Target, a DUF7079 domain-containing protein from Morganellaceae: MGYSLEDKALCEALSYAFIDTEIDYAYIASVAKNYPKEHVENLFFNYVAPSCYYNTVAPIPSVIYFFDPEELHANIDSIRKRKKTAYGKLRMDLFCWYLRRKFKSEWNALRSLL

Starting design, a 76-residue helical minibinder: MEEEKEKIIEEVREYMRKAIEKYADLSEGDLFDKLRRMFRGFIEYSAHRHGLDPRLADELVEEIFRRLYDEVKREQ

Backbone model:
Amino acid sequence: MGYSLEDKALCEALSYAFIDTEIDYAYIASVAKNYPKEHVENLFFNYVAPSCYYNTVAPIPSVIYFFDPEELHANIDSIRKRKKTAYGKLRMDLFCWYLRRKFKSEWNALRSLL
Amino acid sequence: MEEEKEKIIEEVREYMRKAIEKYADLSEGDLFDKLRRMFRGFIEYSAHRHGLDPRLADELVEEIFRRLYDEVKREQ
């Protein structure tokens, strides 16, 4: 699946579910409603969550929890490349299975508005 | 109106401060351009949270960014 300019805008909006302040699900939904729900869910759990998770677990308080769009897109591109091998795909699928459990409530909140 | 702008500024200020620290190695011009690209979306998000429609006023987002950048740089 290609990573279009439309996908970039959607992923930027989805990244706001991973900031360290109050989450405005209505804003995120206003962008995400323009896309099929299956597509939104795929990007949320398999690309955006893993891209944002590493920054959220950094041990230093100077890490920014809202995400630089350029870093977000570079991380997503890296994930896409890792998934091109069987080993990389397996590792990412296991990690994303964990992330689905960790961020289930955030997804349910967003999904309820889609 | 001005009250909502102040709430947005207050919400974004600490993130801007941390970003300036993170990208301190950039030249002044490169830093400004980087932060402008980085914060435009977040300021639009914050404006929506505080009851403003950022799509009606790109000028509003630019004003808020400029006030934030100038304020935080003065603290340096």
């Amino acid at each position: 699946m290609g990573y279009s300019l439309e996908d970039k805008a959607l992923c930027e909006a989805l990244s706001y579910a991973f900031i360290d302040t109050e989450i405005d699900y209505a804003y995120i939904a206003s962008v995400a409603k323009n896309y099929p729900k299956e597509h939104v869910e795929n990007l949320f759990f398999n690309y955006v969550a893993p891209s944002c998770y590493y920054n959220t677990v950094a041990p230093i308080p100077s890490v920014i929890y809202f995400f630089d769009p350029e870093e977000l897109h570079a991380n997503i591109d890296s994930i896409r490349k890792r998934k091109k091998t069987a080993y990389g795909k397996l590792r990412m699928d296991l990690f994303c299975w964990y992330l689905r459990r960790k961020f289930k409530s955030e997804w349910n909140a967003l999904r309820s508005l889609l | 109106m001005e009250e909502e702008k102040e709430k947005i500024i207050e919400e974004v200020r600490e993130y801007m401060r941390k970003a300036i620290e993170k990208y301190a190695d950039l030249s002044e011009g490169d830093l400004f351009d980087k932060l402008r690209r980085m914060f435009r979306g977040f300021i639009e998000y914050s404006a929506h949270r505080h009851g403003l429609d950022p799509r009606l006023a790109d000028e509003l987002v630019e004003e808020i960014f400029r006030r934030l950048y100038d304020e935080v740089k003065r603290e340096q």

The site combined aromatic side chains (target Tyr16, Tyr27, Tyr65 and Phe66) with two acidic patches, one around Glu22 and Asp24 and the other comprising Asp68, Glu70 and Glu71. The binder met this surface with its first two helices. All structures were computed rather than measured, as was the interface assessment behind each reported effect. Each trial was compared with the reference, the best design up to that point, which was initially the starting design.

## Trial 1: Tyr15Phe and Arg49Tyr

Tyr15Phe with Arg49Tyr gave a large predicted loss. In the reference, binder Tyr15 on helix 1 hydrogen-bonded to target Asp20 and packed against Asp20 and Phe66. Binder Arg49 on helix 2 formed a salt bridge and a backbone hydrogen bond with target Glu22. The substitutions removed a hydroxyl and a positive charge, both suited to acidic partners, but the variant could not be placed reliably, so either may have been responsible.

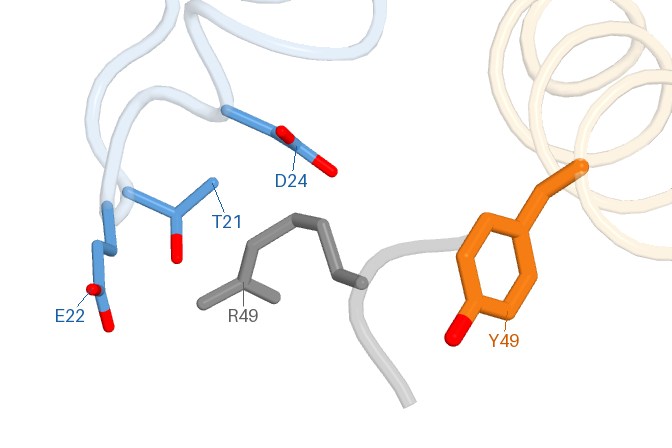
Arg49Tyr overlaid on the reference pose near target Thr21, Glu22 and Asp24, with the old side chain gray, the new one orange and target residues blue. These views use one predicted model apiece and draw its polar contacts as dashes; the text goes by what most predictions agree on, which may be fewer bonds.

## Trial 2: Glu11Gln and Tyr45Trp

Combining Glu11Gln and Tyr45Trp produced a predicted loss. Binder Glu11 had hydrogen-bonded to target Thr21. Binder Tyr45, on helix 2, had nestled among target Tyr16, Ile19, Asp24 and Tyr27 while hydrogen-bonding to the backbone of Glu22 and Asp24. Tryptophan is larger and lacks the hydroxyl, so it may have fitted poorly, although no dependable pose emerged and the glutamine could also have contributed.

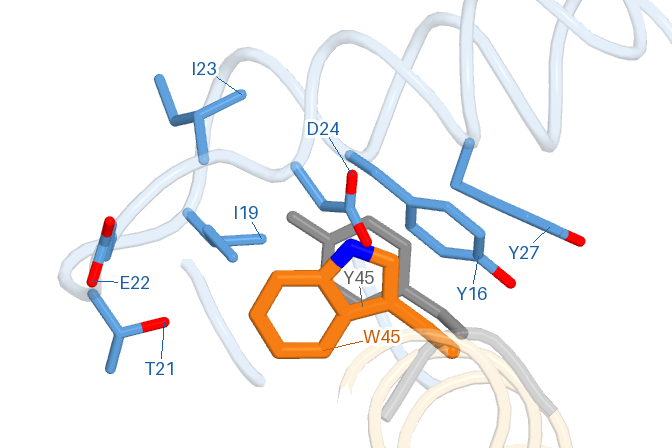
Tyr45Trp among target Tyr16, Ile19, Glu22, Asp24 and Tyr27.

## Trial 3: Tyr45Asn and His48Leu

A predicted loss followed Tyr45Asn and His48Leu. One helical turn beyond Tyr45, binder His48 had hydrogen-bonded to target Asp24 and rested against Ala26 and Tyr27. Leucine cannot make that bond, and asparagine has neither the reach nor the broad ring of tyrosine. Both changes plausibly hurt, though the variant's placement was uncertain.

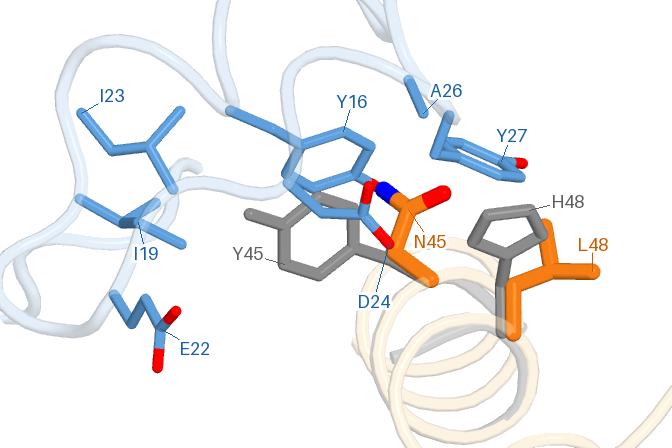
Tyr45Asn and His48Leu overlaid on the reference pose near target Tyr16, Asp24, Ala26 and Tyr27.

## Trial 4: Phe39Ile and Phe42Asn

Phe39Ile and Phe42Asn together led to a predicted loss. Both binder phenylalanines, on helix 2, had packed against target Phe66, and Phe42 also met Tyr16 through packing and a backbone hydrogen bond. The variant had no reliable pose. Removing both rings probably left these target aromatics less well covered.

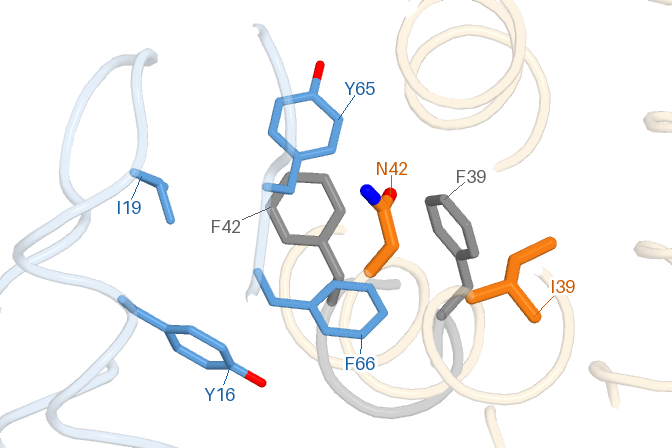
Phe42Asn and Phe39Ile beside target Tyr16, Ile19, Tyr65 and Phe66.

## Trial 5: Ala19Ser and Asp70Glu

Ala19Ser with Asp70Glu gave a predicted gain and became the reference. Binder Ala19 on helix 1 had only grazed target Ile64, and the serine made no lasting contact. Binder position 70, on helix 3, had no stable partner on the target before or after. Elsewhere, binder Tyr15 lost its hydrogen bond to target Asp20. These contacts did not explain the gain.

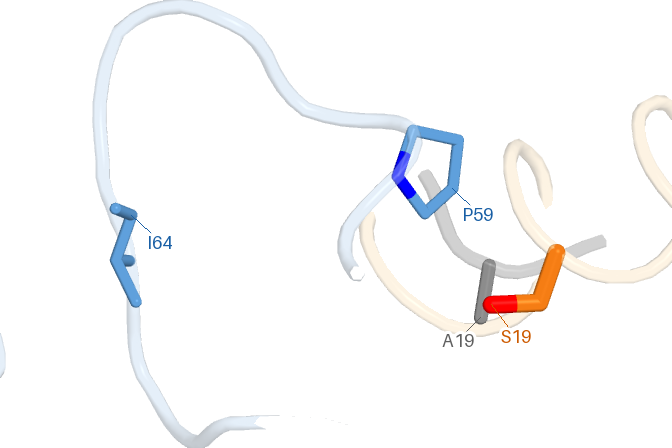
Ala19Ser near target Pro59 and Ile64.

## Trial 6: Phe42Tyr

Phe42Tyr alone brought a predicted gain and was carried forward. Like the phenylalanine in the reference, binder Tyr42 packed against target Tyr65 and Phe66 and made a backbone hydrogen bond to Tyr16. Binder Glu11 also began to pack against target Tyr65. The added hydroxyl had no evident partner, so a subtle adjustment of the fit was a possible explanation.

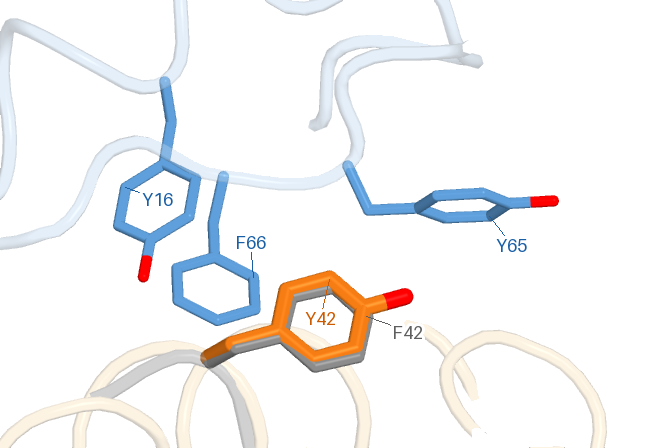
Phe42Tyr beside target Tyr16, Tyr65 and Phe66.

## Trial 7: Arg37Phe

Arg37Phe resulted in a predicted loss. Binder Arg37 on helix 2 had formed a salt bridge with target Glu70, whereas the phenylalanine simply lay against Pro69 and Glu70. A nonpolar ring cannot balance a carboxylate's charge, and the new packing apparently did not make up for the missing ion pair.

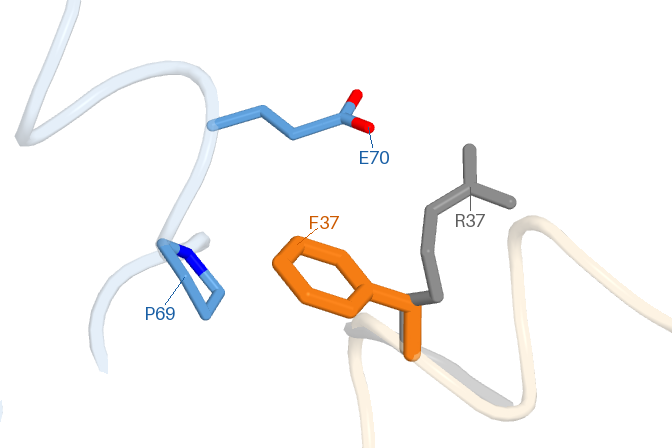
Arg37Phe next to target Pro69 and Glu70.

## Trial 8: Tyr42Phe and Glu44Phe

Tyr42Phe with Glu44Phe left the prediction essentially unchanged, and the reference stayed. Binder position 42 kept its contacts. On helix 2, binder Phe44 packed against target Tyr27, which the glutamate had only brushed, while binder Gly41 lost its backbone hydrogen bond to target Tyr16. The extra packing may have offset that lost bond or the reversal at position 42.

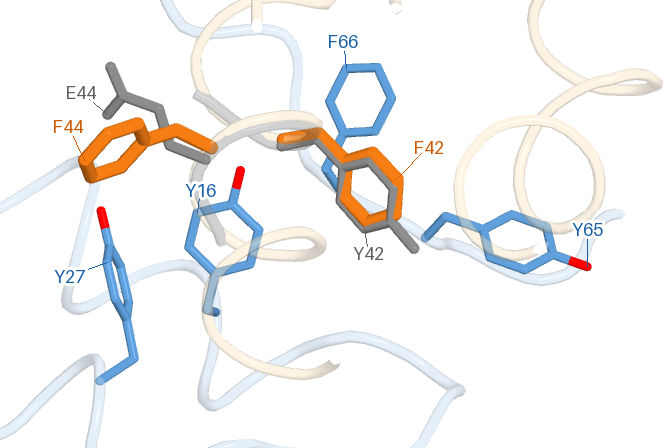
Tyr42Phe and Glu44Phe with target Tyr16, Tyr27, Tyr65 and Phe66.

## Trial 9: Tyr45Gly and His48Tyr

Tyr45Gly and His48Tyr caused a large predicted loss, with no trustworthy pose. Glycine removed the entire side chain that had lain among target Tyr16, Ile19, Asp24 and Tyr27, and it also tends to destabilize helices. At binder position 48, the longer tyrosine may have been unable to reproduce histidine's hydrogen bond to target Asp24.

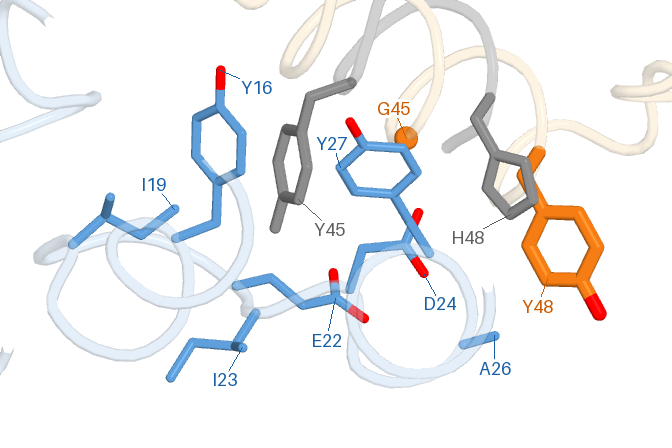
Tyr45Gly and His48Tyr among target Tyr16, Ile19, Asp24, Ala26 and Tyr27.

## Trial 10: Lys22Arg

Lys22Arg made no appreciable predicted difference and was not kept. At this helix 1 position, lysine and arginine each formed a salt bridge with target Glu71. The shared positive charge seemed to matter more than the shape of the group carrying it.

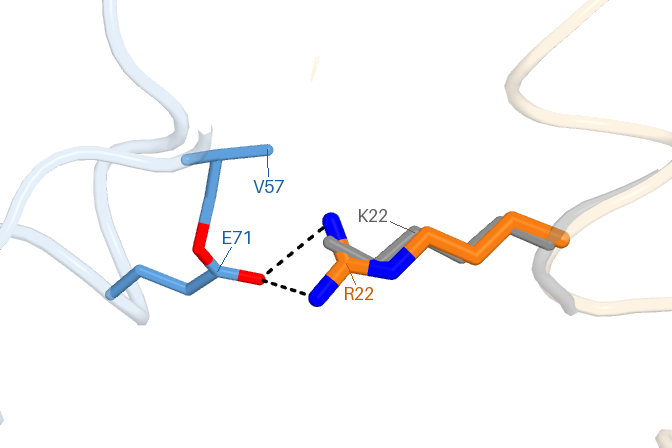
Lys22Arg near target Val57 and Glu71.

## Trial 11: Phe39Tyr and Tyr42Phe

Phe39Tyr paired with Tyr42Phe yielded a predicted gain and became the reference. Binder Tyr39 still packed against target Phe66, and the restored Phe42 kept its contacts with Tyr16, Tyr65 and Phe66. The variant differed from the trial 5 design only by Phe39Tyr, suggesting that a hydroxyl was more useful at position 39 than at 42. No new contact showed why.

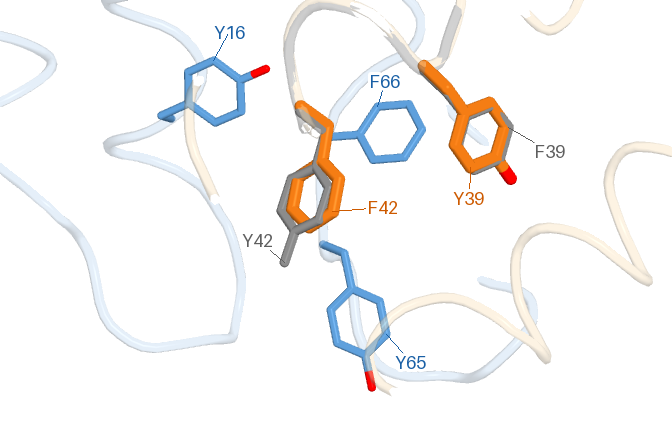
Tyr42Phe and Phe39Tyr beside target Tyr16, Tyr65 and Phe66.

## Trial 12: Tyr39Leu and Phe42Asp

Tyr39Leu and Phe42Asp brought a large predicted loss. Binder Leu39 no longer held contact with target Phe66, and binder Asp42 touched Phe66 but lost Tyr16 and Tyr65. The binder shifted, also giving up Val12's packing on target Tyr65, Tyr15's hydrogen bond to the Phe66 backbone and Arg49's salt bridge with Glu22. Losing both rings while placing a charge against an aromatic surface probably unseated it.

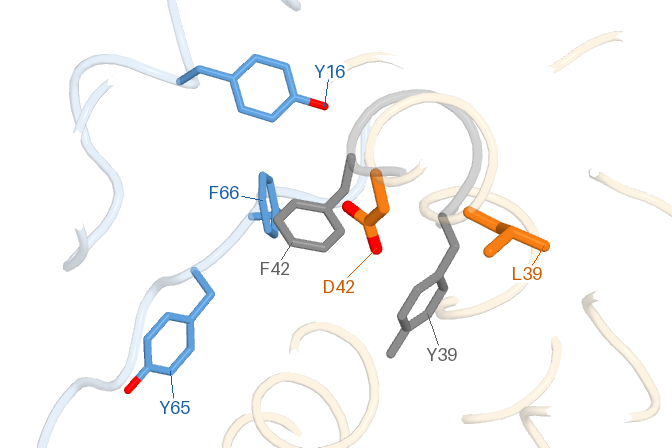
Phe42Asp and Tyr39Leu near target Tyr16, Tyr65 and Phe66.

## Trial 13: Val12Arg and Tyr39Phe

For Val12Arg with Tyr39Phe, the result was a large predicted loss. Binder Val12 on helix 1 had packed against target Tyr65, and Tyr39 against Phe66. Earlier references had accommodated Phe39, which made crowding by the long, charged arginine the likelier problem. Without a reliable pose or a separate test, that remained an inference.

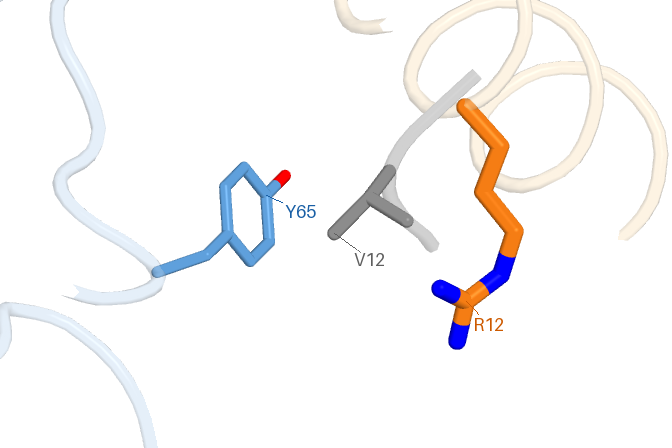
Val12Arg overlaid on the reference pose beside target Tyr65.

## Trial 14: Glu11Asp and Met38Phe

Glu11Asp plus Met38Phe gave a large predicted loss and an uncertain placement. Binder Glu11 had made only marginal contact with target Tyr65, whereas Met38 on helix 2 packed against Phe66 and Asp68. A rigid ring may not fit where flexible methionine did, though aspartate's weaker helix propensity could also have mattered.

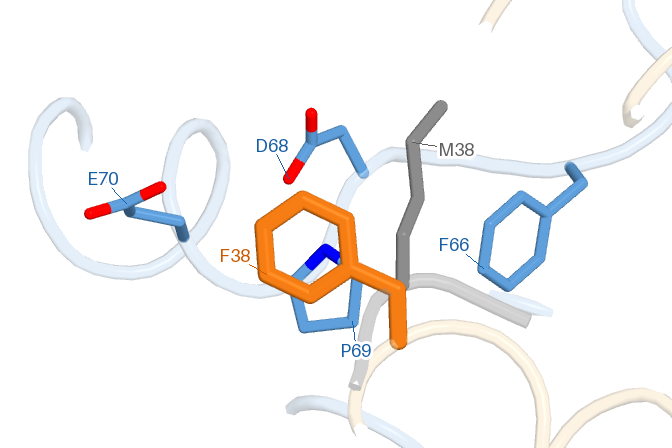
Met38Phe near target Phe66, Asp68, Pro69 and Glu70.

## Trial 15: Val12Gly and Glu44Phe

Val12Gly with Glu44Phe produced a predicted gain, and both substitutions entered the reference. Glycine gave up binder Val12's packing against target Tyr65, and binder Phe44 only skimmed Tyr27, as the glutamate had. Binder Glu14 gained a hydrogen bond to target Tyr65, while Phe42 lost contact with that ring and Gly41 lost its backbone hydrogen bond to Tyr16. Removing the valine may have let Tyr65 settle against Glu14, but neither substitution was tested alone.

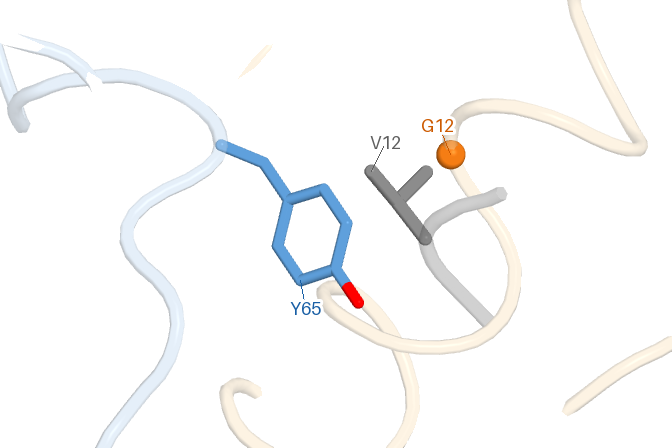
Val12Gly beside target Tyr65.

## Trial 16: Tyr15Phe and Tyr45Leu

A large predicted loss accompanied Tyr15Phe and Tyr45Leu. In the reference, binder Tyr15 packed against target Tyr65 and Phe66 and hydrogen-bonded to the Phe66 backbone, while Tyr45 retained its packing and its bonds to the Glu22 and Asp24 backbone. Neither replacement has a hydroxyl. The variant could not be positioned with confidence, consistent with these tyrosines serving as both polar and nonpolar anchors.

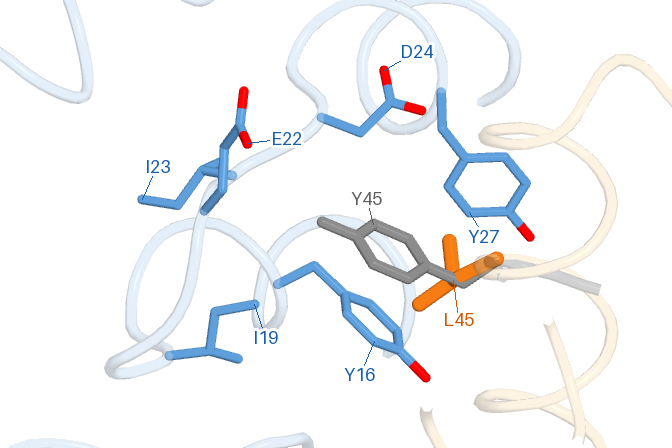
Tyr45Leu overlaid on the reference pose among target Tyr16, Ile19, Glu22, Asp24 and Tyr27.

## Trial 17: Lys18Met and Phe42Asp

Lys18Met and Phe42Asp led to a large predicted loss, with no dependable pose. Binder Lys18 on helix 1 had lain at the fringe of target Ser62 and Val63, while Phe42 packed against Phe66 and made a backbone hydrogen bond to Tyr16. As in trial 12, aspartate beside these aromatics was a likely cause, though it again came with a second substitution.

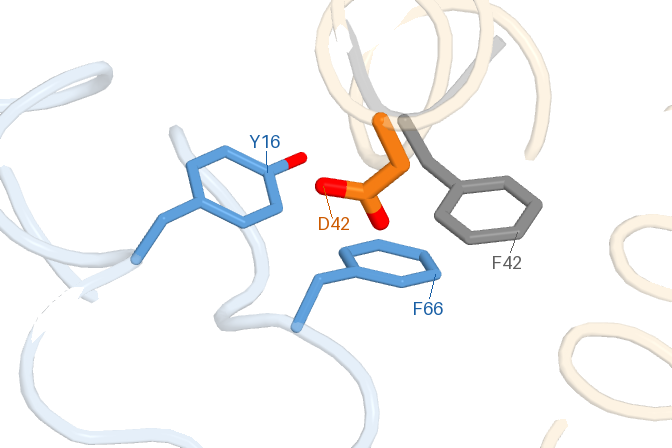
Phe42Asp overlaid on the reference pose near target Tyr16 and Phe66.

## Trial 18: Glu14Arg and Arg49Gln

Glu14Arg with Arg49Gln resulted in a large predicted loss. Binder Glu14 had packed against and hydrogen-bonded to target Tyr65, but the arginine kept no contact. Binder Gln49 exchanged Arg49's packing on target Asp24 for a hydrogen bond to the Glu22 backbone. Binder Tyr15 also lost its hold on target Phe66, and Tyr23 its hydrogen bond to Asp68. Helix 1 appeared to have loosened, although the lost charge at position 49 may also have counted.

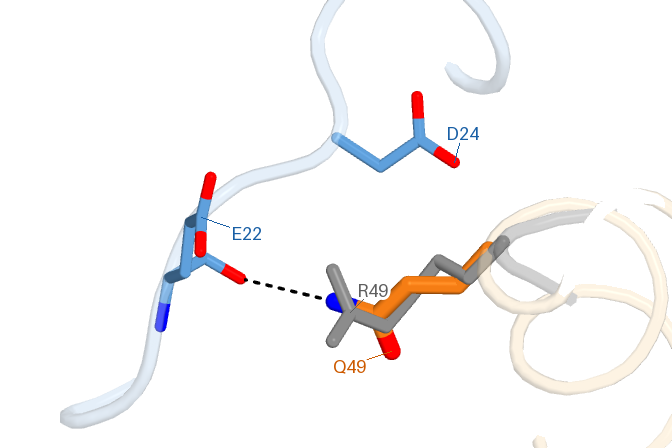
Arg49Gln beside target Glu22 and Asp24.

## Trial 19: Lys22Tyr

Lys22Tyr by itself caused a large predicted loss and left the pose unresolved. Binder Lys22 had formed a salt bridge with target Glu71, which a bulky, neutral tyrosine cannot do. Since arginine had been tolerated here, the position probably needed a flexible, positively charged side chain.

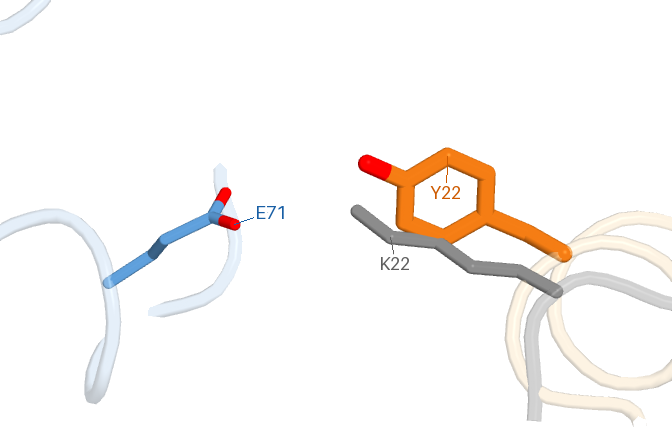
Lys22Tyr overlaid on the reference pose next to target Glu71.

## The resulting design

The best design overall came from trial 15: MEEEKEKIIEEGREYMRKSIEKYADLSEGDLFDKLRRMYRGFIFYSAHRHGLDPRLADELVEEIFRRLYEEVKREQ

It carried Val12Gly, Ala19Ser, Phe39Tyr, Glu44Phe and Asp70Glu, with position 42 back at phenylalanine. It showed a large predicted gain over the start, and its interface was modelled with confidence.

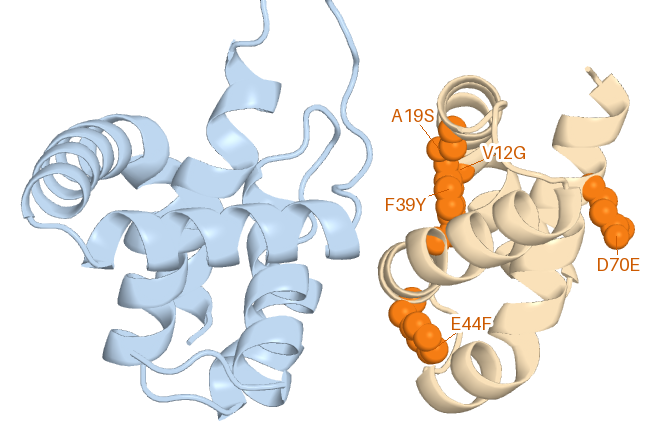
The final complex, with the target pale blue, the binder pale orange and side chains that differ from the start shown as orange spheres.

## What the predictions favored

The predictions favored aromatic packing around target Phe66, supplied by binder Tyr15, Tyr39 and Phe42 or Tyr42, with flexible Met38 alongside. Nearby, target Tyr65 was best accommodated in a design with glycine at binder position 12 and a hydrogen bond from Glu14.

Toward target Tyr16, Asp24 and Tyr27, they favored keeping binder Tyr45, which combined ring packing with hydrogen bonds to the target backbone, together with His48 and Arg49. Every variant that replaced one of these showed a predicted loss, although each carried a pair of substitutions.

The clearest single-substitution evidence concerned the other acidic patch, which called for positive charge: lysine or arginine at binder position 22 for target Glu71, and arginine at 37 for Glu70. Binder Lys34, bridging target Asp68 and Glu70, and Tyr23, hydrogen-bonded to Asp68, completed that patch but were never varied.

The clearest change to avoid was trading the salt bridges at binder positions 22 and 37 for aromatic rings. Paired substitutions also argued against small or charged residues in place of the rings at 39 and 42, arginine at 12 or 14, and removal of the hydroxyls at 15 and 45.